The target is an oxidoreductase from Pseudomonadota.

Target sequence: MDILVNNSGVYEFASIDEITEEHFYRLFNINVLGTLLTTQAAAKHLGDGGSVINISSAVSRITPPNSAVYTGTKGAVDAITGSLARELGPRKIRVNAINPGLIETEGTKTANVVGSEMEQFIISQTPLGRSDQVQDIAPLAVFLASDDARWLTGETLIASDGLR

Starting binder sequence: GRRRRIALQLDLADAESLSRFRSRESLRAFLRDLRTGPVPDSVNPIAAAILRALGVEPDDVPLVTIGGRVFDPDASDDDIRAVLAR

All structures and outcomes described here are predicted by computation, and none is measured in an experiment.

## Variant 1

The binder edits D41N/L54M leave computed binding about level. In the binder's third helix, M54 keeps leucine's contacts with target I3 and V142 and adds A141, while loop residue N41 only grazes target E106. The added reach brings no net benefit, and the starting design remains the incumbent, the best design so far.

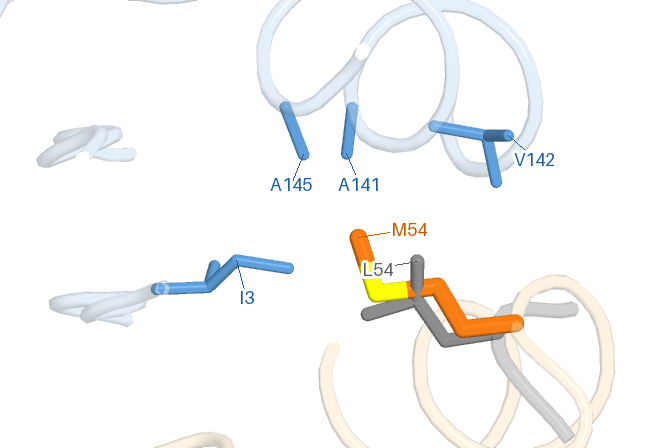
L54M is shown near target I3, A141, V142 and A145, with the old side chain gray, the new one orange and target residues blue. These views use one predicted model apiece and draw its polar contacts as dashes; the text goes by what most predictions agree on, which may be fewer bonds.

## Variant 2

With I6H/D11R/N44D/A47S, computed binding goes down. Binder D44 and S47 both hydrogen-bond to target N7, and H6 still rests on target I3. However, R11 loses aspartate's packing against target V10 and I30, and binder Q9 lets go of target I30 and G34. These losses may outweigh the new bonds.

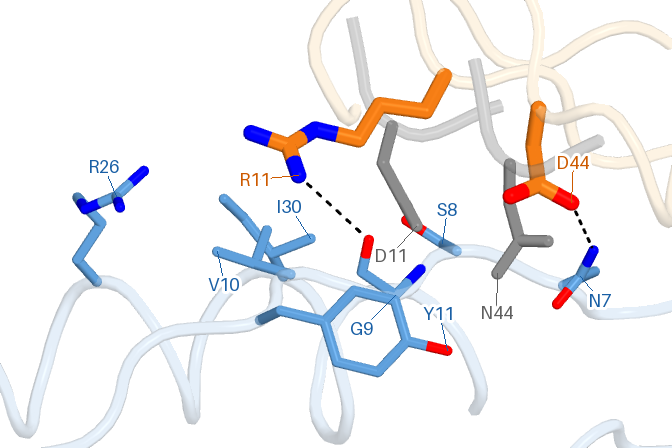
D11R and N44D are shown near target N7, G9, V10 and I30.

## Variant 3

P62E is favored by the calculation and enters the incumbent. The loop proline lies against target M1, whereas glutamate has no stable partner. Elsewhere, binder Q9 gains a backbone hydrogen bond with target N7, and binder R2 loses its salt bridge to target D2. The benefit may be indirect, through longer pairing of the binder's first strand with the target.

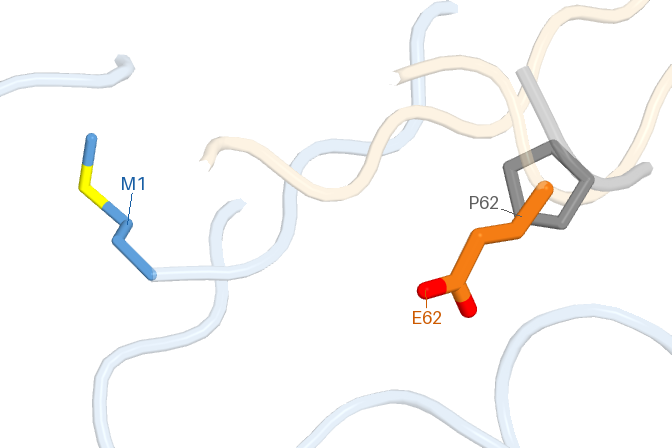
P62E is shown beside target M1.

## Variant 4

The predicted effect of I46L is neutral. This third-helix side chain moves from target I55 and I103 to V134 and I137, apparently exchanging one hydrophobic surface for a comparable one. The incumbent is unchanged.

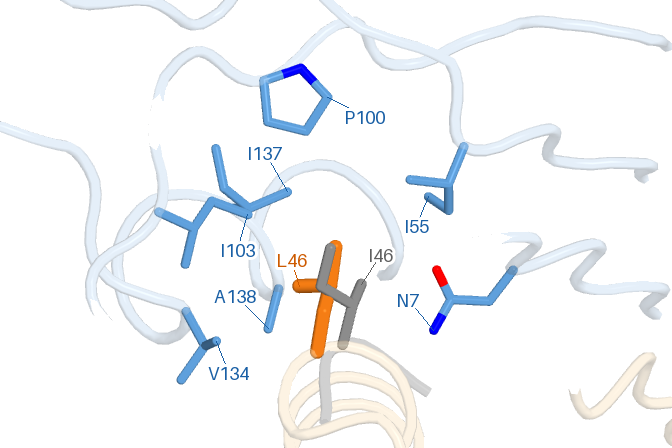
I46L is shown among target I55, I103, V134 and I137.

## Variant 5

Computed binding goes up with I46L/L63Q/T65S/D78A, and all four edits are carried forward. On the binder's second strand, Q63 keeps leucine's contact with target A41 and adds hydrogen bonds to the backbone of T38 and A42. S65 preserves threonine's bond to target T38, L46 meets target I55, V134 and I137, and A78 stays off the interface. Since I46L alone is neutral, the glutamine amide is a plausible contributor, although it is not isolated.

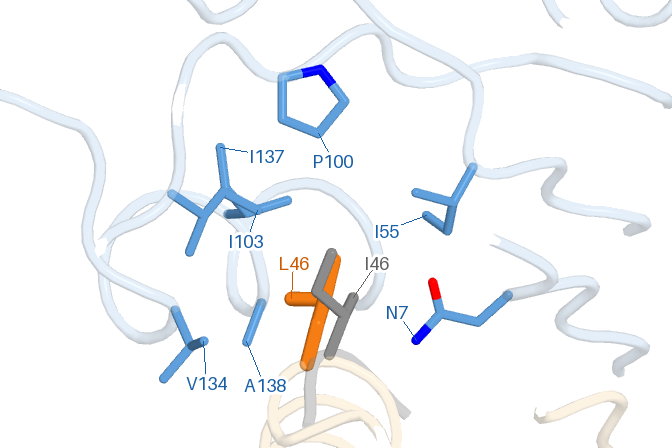
I46L is shown with target I55, I103, V134 and I137.

## Variant 6

A7I/Q63R is strongly disfavored by the calculation. R63 gives up glutamine's bonds to the target helix and merely brushes target H45. On the first strand, I7 keeps its backbone pairing but trades target M1 for A42, while binder R5 and Q9 lose backbone bonds to target D2 and N7. The branched side chain may crowd the paired strands.

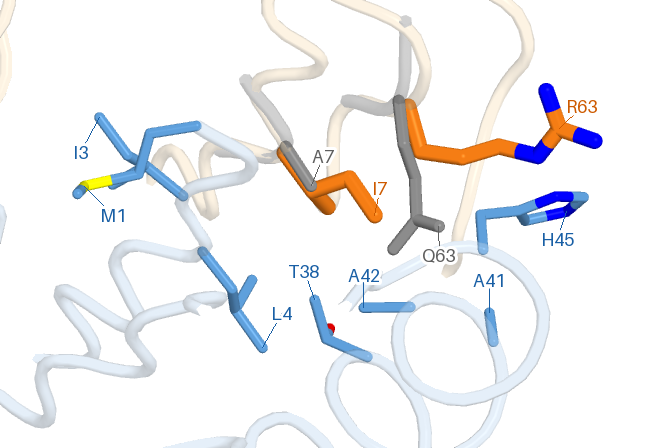
A7I and Q63R are shown near target L4, T38, A42 and H45.

## Variant 7

For L54F/E62V/S65T/D72E, the predicted effect is negative. F54 extends beyond target V142 to I3, A141 and A145, V62 meets target M1, and E72 makes no contact. Meanwhile T65 loses serine's hold on target T38, and binder Q9 loses bonds to target N7, G34 and T35. The wider hydrophobic coverage may not repay these polar losses.

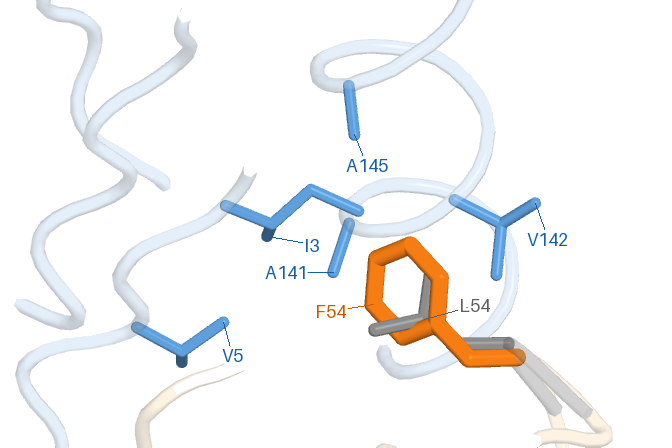
L54F is shown against target I3, A141, V142 and A145.

## Variant 8

S42G/N44D raises computed binding and gives the new incumbent. In the loop before the third helix, D44 hydrogen-bonds to target N7, which asparagine only skims in the previous incumbent. A carboxylate is a good acceptor for the target's amide. G42 contacts nothing on the target but could help the loop adjust, so the credit cannot be divided.

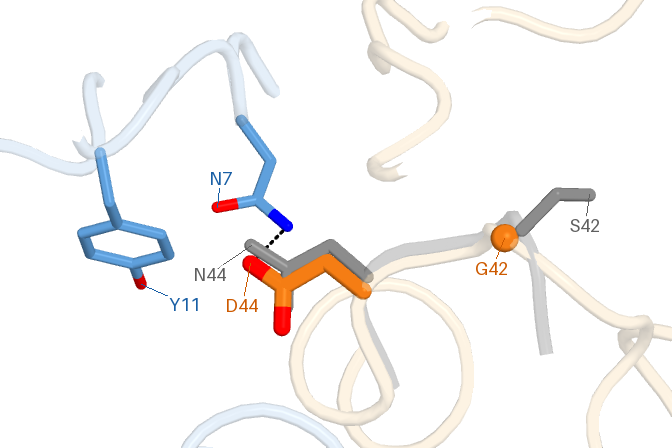
N44D and S42G are shown near target N7 and Y11.

## Variant 9

The calculation disfavors R5M/Q9H/D44E/L54A. The binder's first strand loses backbone bonds, from position 5 to target D2 and from position 9 to target V5. The longer E44 lies on target G9 instead of bonding to N7, and the small A54 scarcely reaches target V142. Any of these changes could contribute.

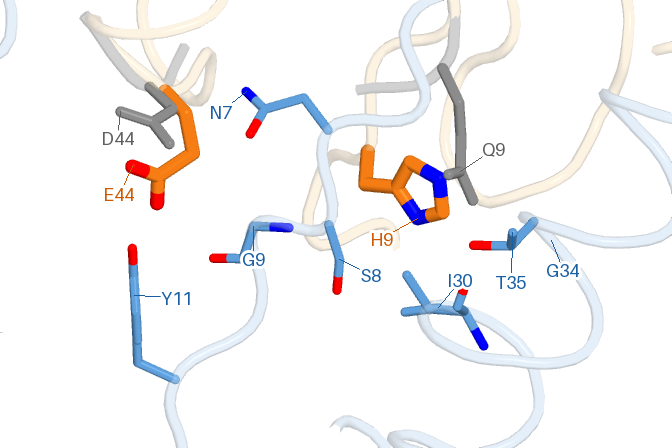
Q9H and D44E are shown near target N7, G9, I30 and G34, with the old binder laid onto the new pose.

## Variant 10

Computed binding goes down with L54F/D79E. Phenylalanine again adds target I3, A141 and A145 to leucine's contact with V142, and position 79, in the binder's fourth helix, remains off the interface. The contacts do not explain the decline.

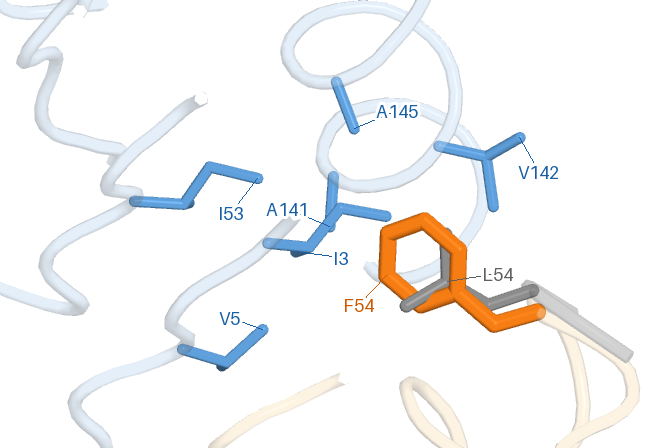
L54F is shown with target I3, I53, A141, V142 and A145.

## Variant 11

L54F/F71V has a negative predicted effect. F54 covers the same enlarged patch, while binder A47 loses contact with target N7. Neither residue at position 71 engages the target, but shrinking this third-strand side chain might disturb the binder's own packing.

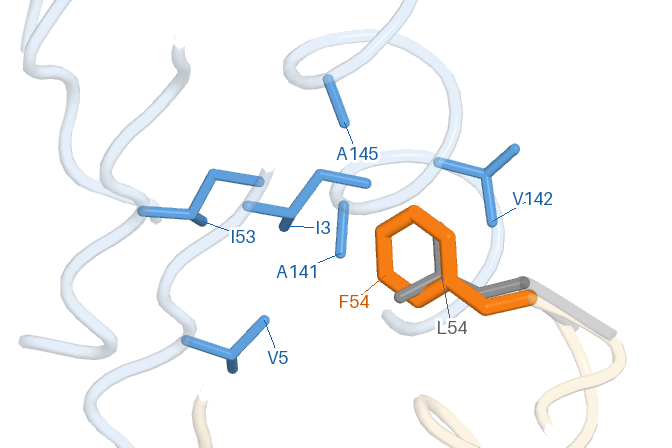
L54F is shown near target I3, V5, A141, V142 and A145.

## Variant 12

With R5M/L10D/D11K/D44N, computed binding falls sharply. The binder shifts on the target, and its R4 takes over backbone pairing with target I3 from positions 5 and 7. D10 now engages target S8 and G9, K11 loses aspartate's contact with S8, and N44 still bonds to target N7. The slipped strand register is a likely cause, though no single edit can be blamed.

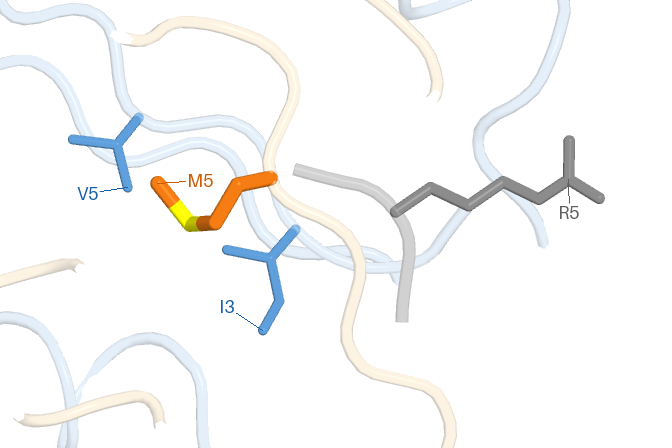
R5M is shown near target I3 and V5, with the old binder laid onto the new pose.

## Variant 13

The predicted effect of A7I/S65N is strongly negative. N65 retains serine's interactions with target T38. I7 again leaves target M1 for A42, and binder R5 again loses backbone pairing with target D2. This recurrence alongside a different second edit suggests that position 7 has little room for bulk.

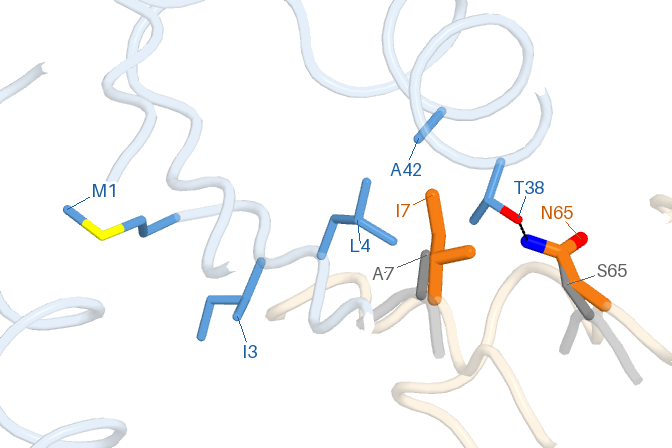
A7I and S65N are shown near target M1, L4, T38 and A42.

## Variant 14

L46I/E62T makes little difference to computed binding, and the incumbent stands. I46 exchanges target V134 and I137 for I103, and T62 drops a marginal contact with target M1. As in variant 4, either isomer seems acceptable at position 46.

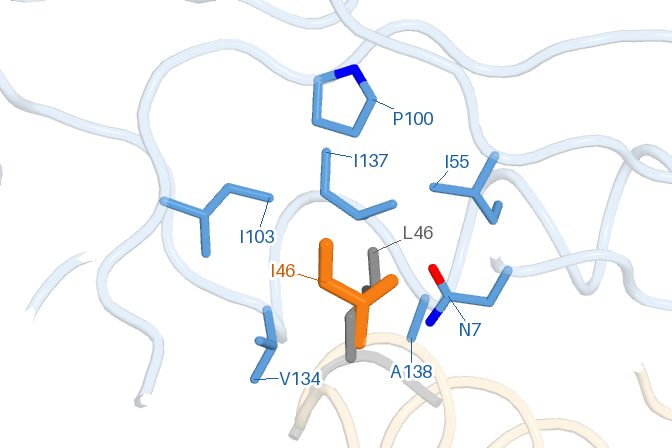
L46I is shown among target I55, I103, V134 and I137.

## Variant 15

The calculation favors R35I/L54F, and both edits join the incumbent. F54 once more spreads from target V142 to I3, A141 and A145, while position 35, in the binder's second helix, has no stable target contact before or after. An aromatic ring is chemically suited to this nonpolar patch, yet the same contacts occur in three disfavored variants. The difference may lie in an indirect effect of R35I that the contacts do not reveal.

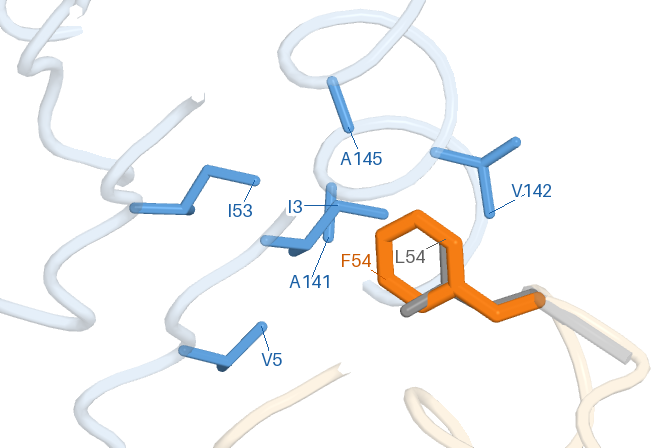
L54F is shown beside target I3, A141, V142 and A145.

## Variant 16

Computed binding holds steady with A15P/S19A, and neither edit is kept. Both positions lie in the binder's first helix and make no lasting contact with the target in either form, consistent with the neutral result.

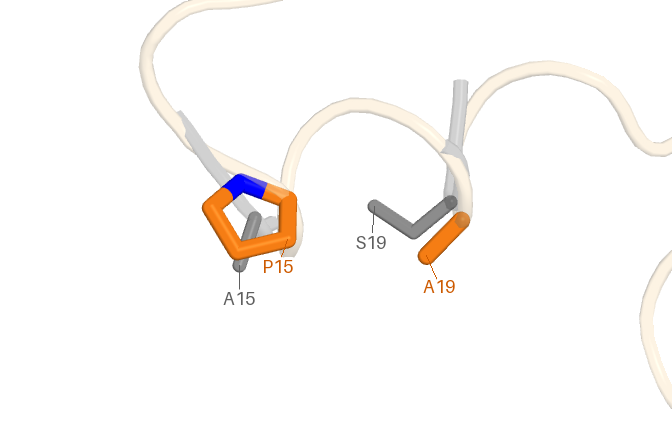
A15P and S19A are shown, with no target residue close enough to be drawn.

## Variant 17

Q9K/L10Q/D44L/L46G is neither favored nor disfavored by the calculation, so the incumbent remains. K9 preserves backbone pairing with target V5 and N7, and Q10 adds hydrogen bonds to target N7 and S8. L44 trades the bond to N7 for contact with target T105 and G107, while G46 surrenders leucine's packing against target V134 and I137. Gains and losses appear to cancel.

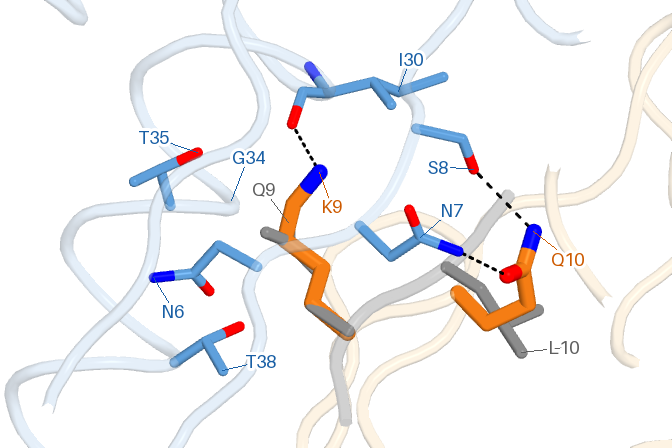
Q9K and L10Q are shown near target N7, S8, G34 and T38.

## The resulting design

The best design overall is variant 15, which carries R35I/S42G/N44D/I46L/L54F/P62E/L63Q/T65S/D78A. Its computed binding is far better than that of the starting design, and its interface is predicted with confidence.

Final binder sequence: GRRRRIALQLDLADAESLSRFRSRESLRAFLRDLITGPVPDGVDPLAAAILRAFGVEPDDVEQVSIGGRVFDPDASDADIRAVLAR

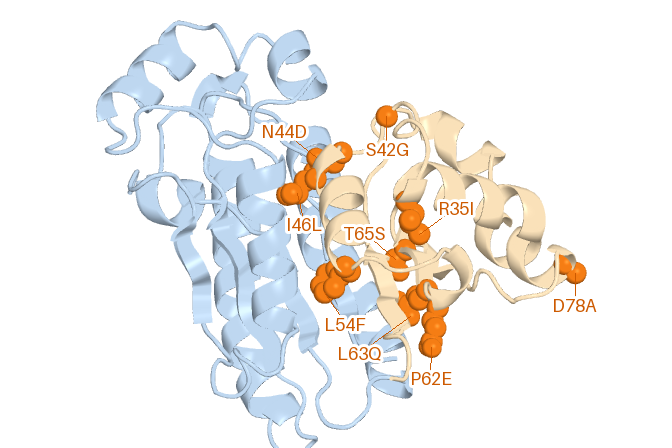
The final complex is shown with the target pale blue, the binder pale orange and the side chains that differ from the start as orange spheres.

The predictions favor a binder whose first strand, at positions 5 to 9, pairs in register with the backbone of target D2, I3, V5 and N7. Position 7 appears to need a small side chain such as alanine. Glutamine at 9 adds bonds to target G34 and T35, although lysine is tolerated in one combination. Polar groups flank this strand in the favored designs: aspartate at binder position 11 near target S8 and G9, aspartate at 44 facing target N7, and glutamine at 63 and serine at 65 along the target helix bearing T38 and A42.

The binder's third helix supplies hydrophobic contact, with leucine or isoleucine at 46 and isoleucine at 50, the latter against target V5, I55, A138 and A141. Position 54 suits a sizeable nonpolar residue near target V142, though phenylalanine is favored only together with R35I, so wider contact alone is a poor guide. The predictions argue most strongly against combinations that put bulk at position 7 or pull the first strand out of register.